Scientist: The target is YjcF, a putative N-acetyltransferase from Bacillota. Its site spans strands and loops that mix acidic side chains with aromatic and aliphatic ones. The binder is an antibody Fv, numbered sequentially along each chain.

Target: MLEENNFITVKHYNSLCEEAKYIRTEVFMKEQGFKNEFDGWDNKVSHVVLFMDGKAAGTGRLLPGEKKSIFVIGRVAVLKKYRKLHLGSAIINELEKLAKTSGGLSIELSAQCTAQGFYENLGYVASGEPYLDEFCEHIHMEKQL

Starting design: VH: QVQLQESGPGLVKPSETLSLTCTVSGFLSPLDKLHWVRQAPGKGLEWLGVIKVFSNPTYNTPFTSRLTISVDTSKNQFSLKLSSVTAADTAVYYCARRYGHKSMHWGQGTLVTVSS VL: EIVLTQSPDFQSVTPKEKVTITCRASQSVSRALHWYQQKPDQSPKLLIKHASTLESGIPSRFSGSGSGTDFTLTINSLEAEDAATYYCQQRYQYPFTFGQGTKLEIK

This is the structural model for those sequences.
Amino acid sequence: MLEENNFITVKHYNSLCEEAKYIRTEVFMKEQGFKNEFDGWDNKVSHVVLFMDGKAAGTGRLLPGEKKSIFVIGRVAVLKKYRKLHLGSAIINELEKLAKTSGGLSIELSAQCTAQGFYENLGYVASGEPYLDEFCEHIHMEKQL
Amino acid sequence: QVQLQESGPGLVKPSETLSLTCTVSGFLSPLDKLHWVRQAPGKGLEWLGVIKVFSNPTYNTPFTSRLTISVDTSKNQFSLKLSSVTAADTAVYYCARRYGHKSMHWGQGTLVTVSS
Amino acid sequence: EIVLTQSPDFQSVTPKEKVTITCRASQSVSRALHWYQQKPDQSPKLLIKHASTLESGIPSRFSGSGSGTDFTLTINSLEAEDAATYYCQQRYQYPFTFGQGTKLEIK
């Protein structure tokens, strides 16, 4: 477990950066086997990258929702060697802050079902039934900010 | 309430391209999955493909060489183009939208007849 | 691709009777099997999602069961308005596929 004052830093990007591309390739494509990871949103939206001791460790992106008051979090990933260090929570917190400063009142996301508990612990509420996205079951989740 | 409406020519000549547009009454978001389904007269339902905003479509296997599905977010529309049509492509064409966990919402359908 | 085979193709039934329609998948679709009702000149209407969950607003006389490859739609005490064609659909993997349909008529 890391102390709160270690070298965790956050960078914000307005398009897909190499660090986010690397992390998502390692986690979603190589580890999990998704084939269609990158899309046209990547160069139109904000990304965050968390660094541990100067090394890129985790990322996530913030997309517009159905209304100006709704944002969508997606592509949240932490490299395997940096897991269990609460970096996933830190990524979500940073994206929620960004949504708030951009006028957001709520967040929606499509969570892998294996991650449902993680988002519930962060105040997200699942709704509806699981559904497949490629070969992986997902569930819709929401949070009021 | 979300509404979908198919539009396009009802008659297409053989060998030409069938082109349809589906207009969605709300904003298209990253969580939307946009589908095309068709039904030949007196026959069953056939799934054609799906697209997400700013993503590559997925097509049903028989249509991979002839079908193009695309999205125009500025008009809240998604489109179907089916090239080299024959009489076998005569059908009612439905667009459909699924948003996350919600039920799939269907348009009213539009009949396209392929005839000389 | 996953082939869904419905049985029967056609059935003429008396009101108040129980109707059973089956759908068999060529490979497991887990519980990602859905049932639709389609009346003439209408879009398909979802009845049952995820094999057994009744869609909101659908009468309780409709029920679904099954998992894997064998699924059943049951209509308890058939009503005249249930005359329609019924389709199963799998959403387990692309391409999504439908069964060939079962047409129910009322005597």

Colleague: None of these binders has been made or assayed; structures and outcomes alike are predictions.

Scientist: Heavy-chain Ser29 rests against the target's Gly65 and Glu66. What does S29H do?

Colleague: The calculation strongly disfavors it. No reliable pose emerges, so I can only infer that histidine is too bulky here.

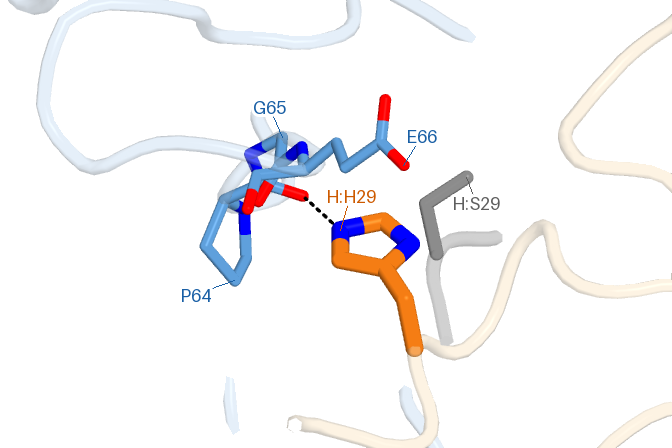
Heavy-chain S29H, old side chain gray and new orange, with target Pro64, Gly65 and Glu66 in blue. Each close-up shows one of several predicted models, with close polar atoms joined by dashes; a bond that most other predictions lack is treated as absent in the text.

Scientist: Heavy-chain Phe54 lies against target Gly40, Trp41 and Lys44, with a backbone hydrogen bond to Gly40. What about F54G?

Colleague: That candidate ranks lower. Its placement is uncertain, but losing the ring probably costs packing.

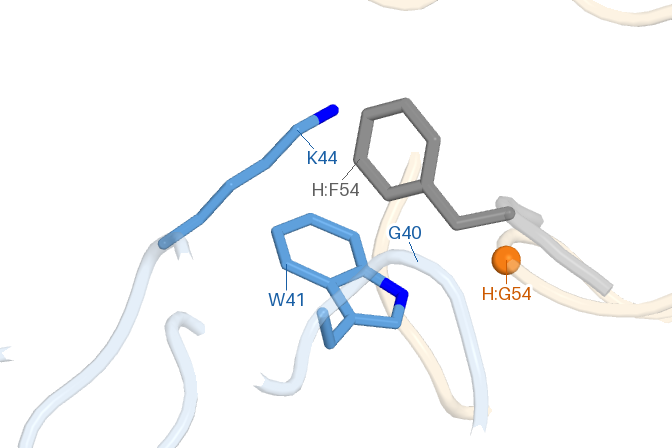
Heavy-chain F54G with target Gly40, Trp41 and Lys44.

Scientist: And light-chain Y92F, where tyrosine contacts target Leu132?

Colleague: It ranks about level. Phenylalanine only grazes Leu132, suggesting that neither the hydroxyl nor the closer contact matters much here. The parent stays.

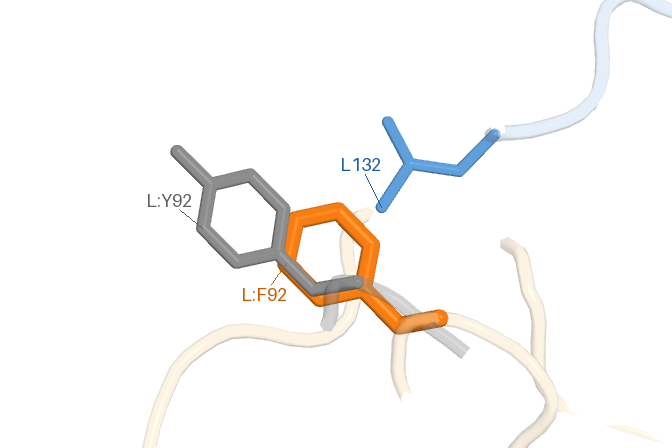
Light-chain Y92F with target Leu132.

Scientist: Heavy-chain Asn56 has no consistent target contact. How does N56K fare?

Colleague: It ranks higher and becomes the parent. Lysine just brushes target Asn36, while heavy-chain His101 loses its contacts with target Ser127 and Gly128. These changes don't explain the gain, though positive charge may suit the acidic site.

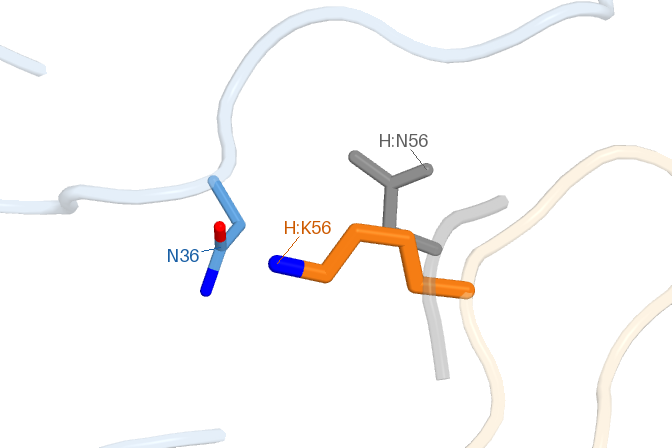
Heavy-chain N56K with target Asn36.

Scientist: Light-chain Gln93 skims target Leu132. What happens with Q93R?

Colleague: The ranking hardly moves, so glutamine stays. Arginine makes the same marginal contact, apparently finding no partner for its charge.

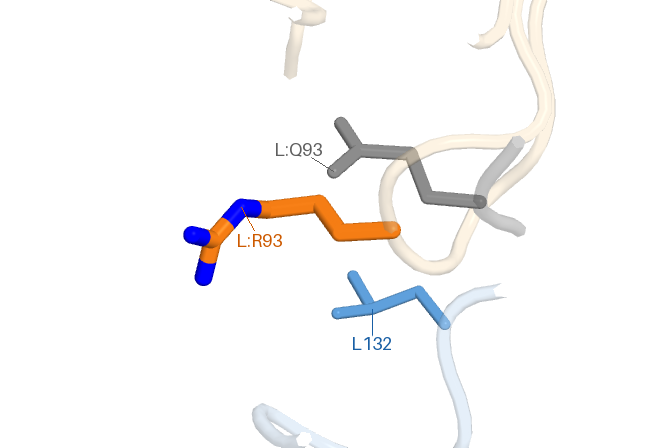
Light-chain Q93R with target Leu132.

Scientist: Heavy-chain Val53 sits against target Trp41 and hydrogen-bonds to it through its backbone. What of V53F?

Colleague: It ranks far below the parent. There is no dependable pose, but the ring may be too large beside Trp41.

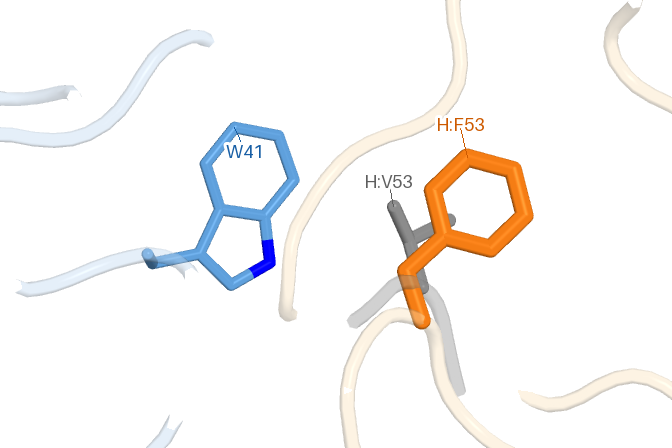
Heavy-chain V53F with target Trp41.

Scientist: What about F54K, replacing the heavy-chain ring that meets target Gly40, Trp41 and Lys44?

Colleague: The calculation disfavors it. Lysine keeps those contacts and the backbone bond, and others appear at target Glu129, Pro130 and His140. However, its charge sits near Lys44, so repulsion and lost aromatic packing likely outweigh the additions.

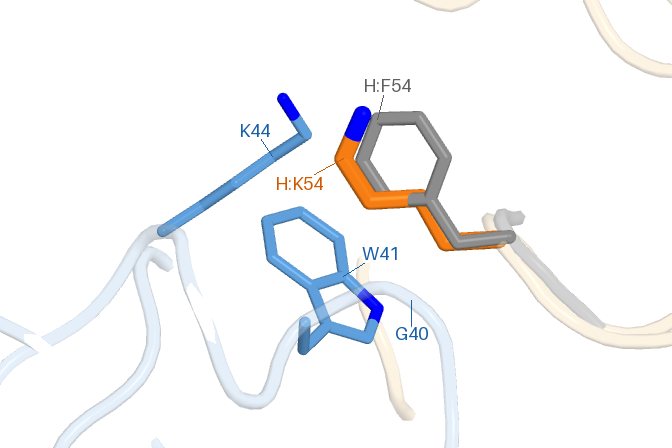
Heavy-chain F54K with target Gly40, Trp41 and Lys44.

Scientist: In this parent, heavy-chain Ser29 contacts target Gly65. How does S29G compare?

Colleague: This edit is favored and carried forward. Glycine only grazes target Trp41, but heavy-chain Pro30 now meets target Val72, and heavy-chain His101 meets target His140. Removing the side chain may let the loop settle closer, which also fits the histidine result.

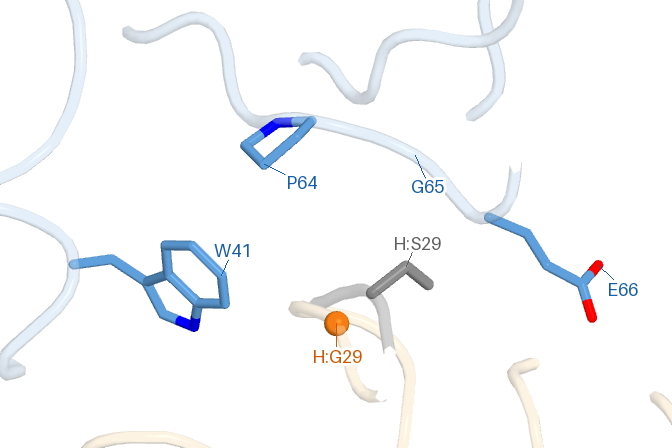
Heavy-chain S29G with target Trp41, Pro64, Gly65 and Glu66.

Scientist: Heavy-chain Val53 still has its packing and hydrogen bond with target Trp41. What does V53F do in this parent?

Colleague: It ranks much lower. Phenylalanine retains both interactions, but heavy-chain Pro30 loses target Val72. The extra bulk plausibly displaces the neighboring loop.

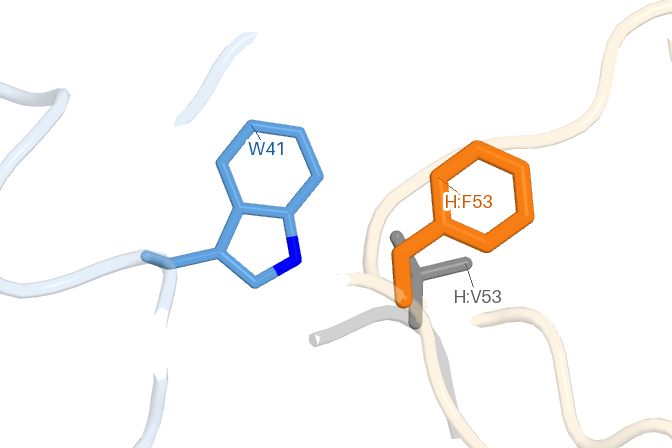
Heavy-chain V53F with target Trp41.

Scientist: And heavy-chain F54G here, with Phe54 still against target Gly40, Trp41 and Lys44?

Colleague: It is heavily disfavored. The backbone bond to Gly40 survives while all the position's packing disappears, suggesting that the bond alone is insufficient.

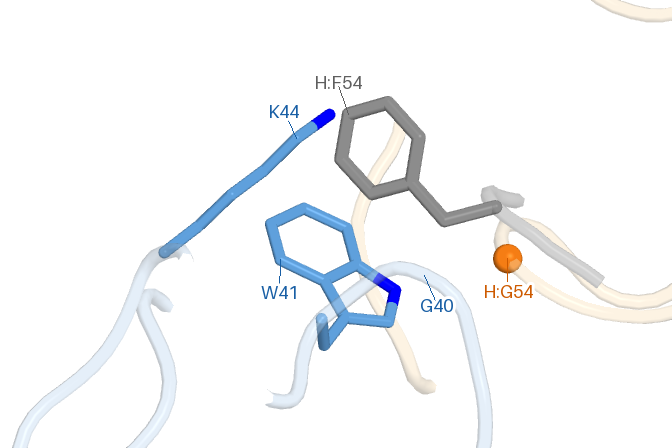
Heavy-chain F54G with target Gly40, Trp41 and Lys44.

Scientist: Heavy-chain Phe27 leans on target Gly65 and Glu66. Where does F27G rank?

Colleague: Below the parent. Glycine makes no lasting contact, and heavy-chain Tyr99 loses its hydrogen bond to target Glu108. The ring may both cover the target loop and brace nearby binder residues.

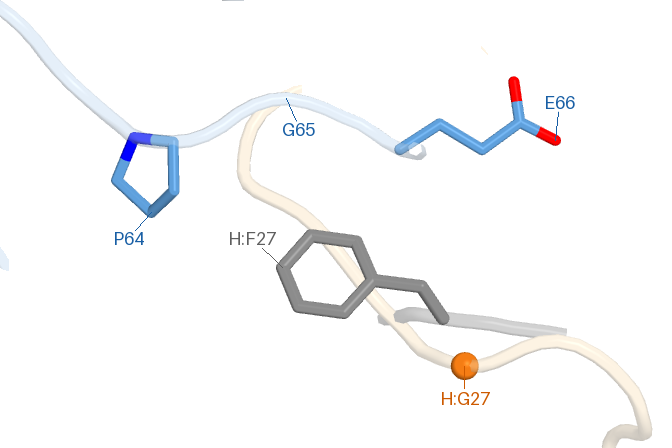
Heavy-chain F27G with target Pro64, Gly65 and Glu66.

Scientist: Returning to heavy-chain Phe54 and its target partners Gly40, Trp41 and Lys44, what about F54S?

Colleague: That candidate ranks far lower. Serine keeps the backbone bond and contacts Gly40 and Trp41, but misses Lys44. Heavy-chain Tyr99 loses its bond to target Glu108. Gains at target Leu132 and Asp133, the latter a salt bridge, apparently cannot replace the ring's broad surface.

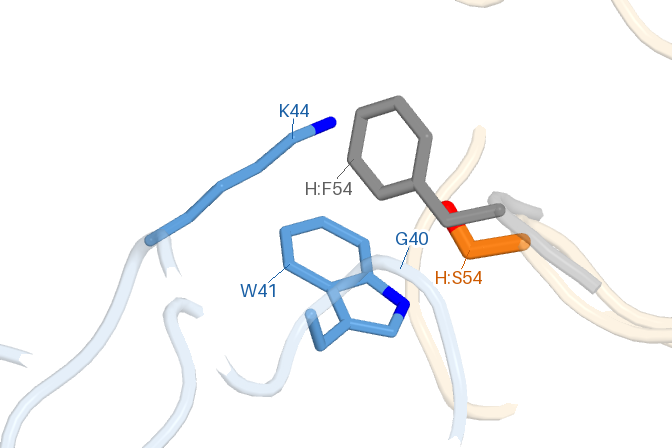
Heavy-chain F54S with target Gly40, Trp41 and Lys44.

Scientist: Heavy-chain His101 lies against target Tyr131 and His140. What follows from H101S?

Colleague: The calculation favors it, making it the parent. Serine keeps the Tyr131 contact and hydrogen-bonds to the backbone of target Ser127. Light-chain Tyr92 gains hydrogen bonds to target Leu132 and Glu137, and light-chain Gln93 settles against Leu132. A smaller polar residue may allow both chains a closer approach.

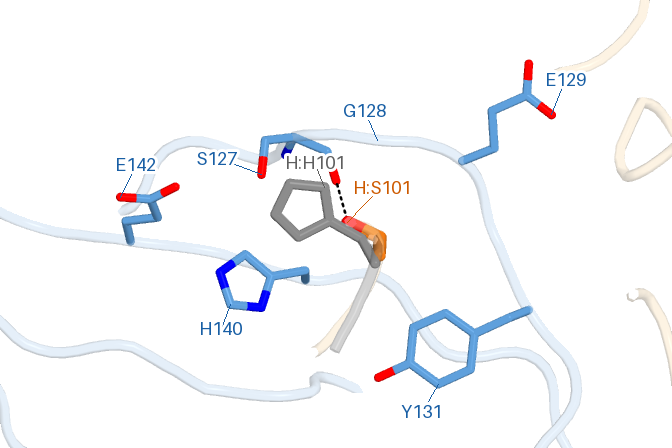
Heavy-chain H101S with target Ser127, Gly128, Glu129, Tyr131, His140 and Glu142.

Scientist: Heavy-chain Leu31 contacts target Val72 and Glu108. And L31I?

Colleague: It is roughly a tie, so leucine remains. Isoleucine keeps Val72 and trades Glu108 for target His140. Elsewhere, gains including a salt bridge to target Glu66 accompany a lost contact with target Pro64. Either aliphatic shape seems to fit.

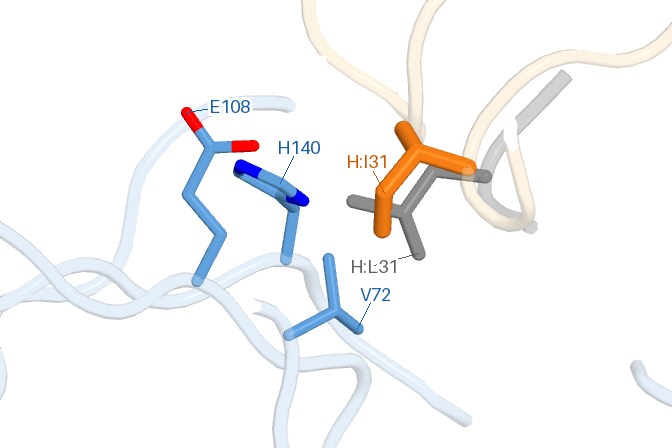
Heavy-chain L31I with target Val72, Glu108 and His140.

Scientist: Heavy-chain Tyr99 touches target Glu66 and Glu108, hydrogen-bonding to the latter. How does Y99K do?

Colleague: It ranks lower. Lysine forms salt bridges with both glutamates, but the light chain loses a backbone bond and packing at target Leu132. Burying charges means shedding water, so these bridges may not repay the loss of tyrosine's ring and hydroxyl.

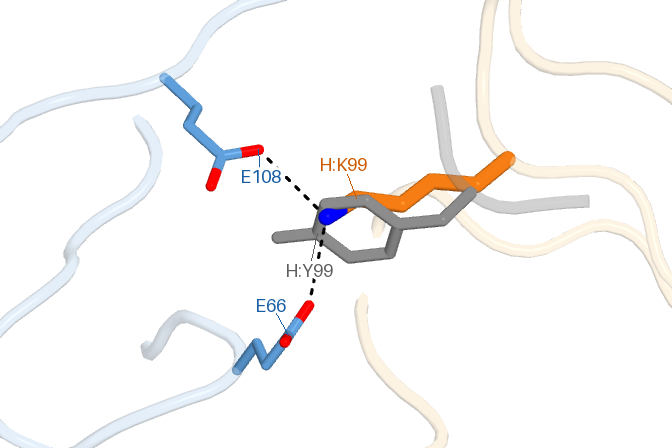
Heavy-chain Y99K with target Glu66 and Glu108.

Scientist: Heavy-chain Lys33 lightly brushes target Tyr131. What does K33H bring?

Colleague: A higher rank, and the edit is kept. Histidine only skims target Leu132 and Asp133. However, heavy-chain Lys52 gains a salt bridge to Asp133, heavy-chain Arg98 meets Tyr131, and light-chain Thr53 reaches target Glu129. Packing at target Pro64 and a backbone bond to Leu132 are lost. The benefit looks indirect, perhaps from freeing nearby positive side chains to reposition.

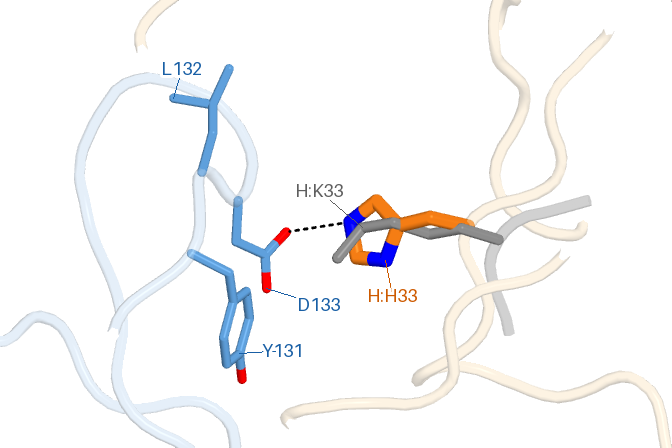
Heavy-chain K33H with target Tyr131, Leu132 and Asp133.

Scientist: Which candidate is best overall?

Colleague: The one combining heavy-chain S29G, K33H, N56K and H101S. It ranks far above the start, with a confidently predicted interface.

Final design: VH: QVQLQESGPGLVKPSETLSLTCTVSGFLGPLDHLHWVRQAPGKGLEWLGVIKVFSKPTYNTPFTSRLTISVDTSKNQFSLKLSSVTAADTAVYYCARRYGSKSMHWGQGTLVTVSS VL: EIVLTQSPDFQSVTPKEKVTITCRASQSVSRALHWYQQKPDQSPKLLIKHASTLESGIPSRFSGSGSGTDFTLTINSLEAEDAATYYCQQRYQYPFTFGQGTKLEIK

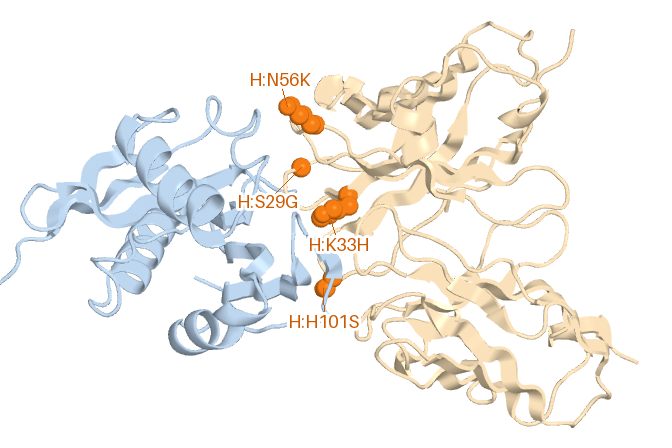
The final complex, target pale blue and binder pale orange, with side chains differing from the start as orange spheres.

Scientist: What does this target want from a binder?

Colleague: The predictions favor three heavy-chain aromatics: Phe54 against target Gly40, Trp41 and Lys44, Phe27 against target Gly65 and Glu66, and Tyr99 bonded to target Glu108. Heavy-chain Pro30 and an aliphatic residue at 31 cover target Val72.

Around these, they favor compact heavy-chain residues: glycine at 29, valine at 53, and serine at 101, bonded to target Ser127. Heavy-chain Lys56 and His33 are preferred despite little direct contact. In the final model, heavy-chain Lys52 pairs with target Asp133 and Glu134, while the light chain covers target Glu129, Pro130 and Leu132.

On the heavy chain, the predictions argue against bulk at 29 or 53, stripping the rings from 27 or 54, and lysine at 54 or 99, even where it offers new salt bridges.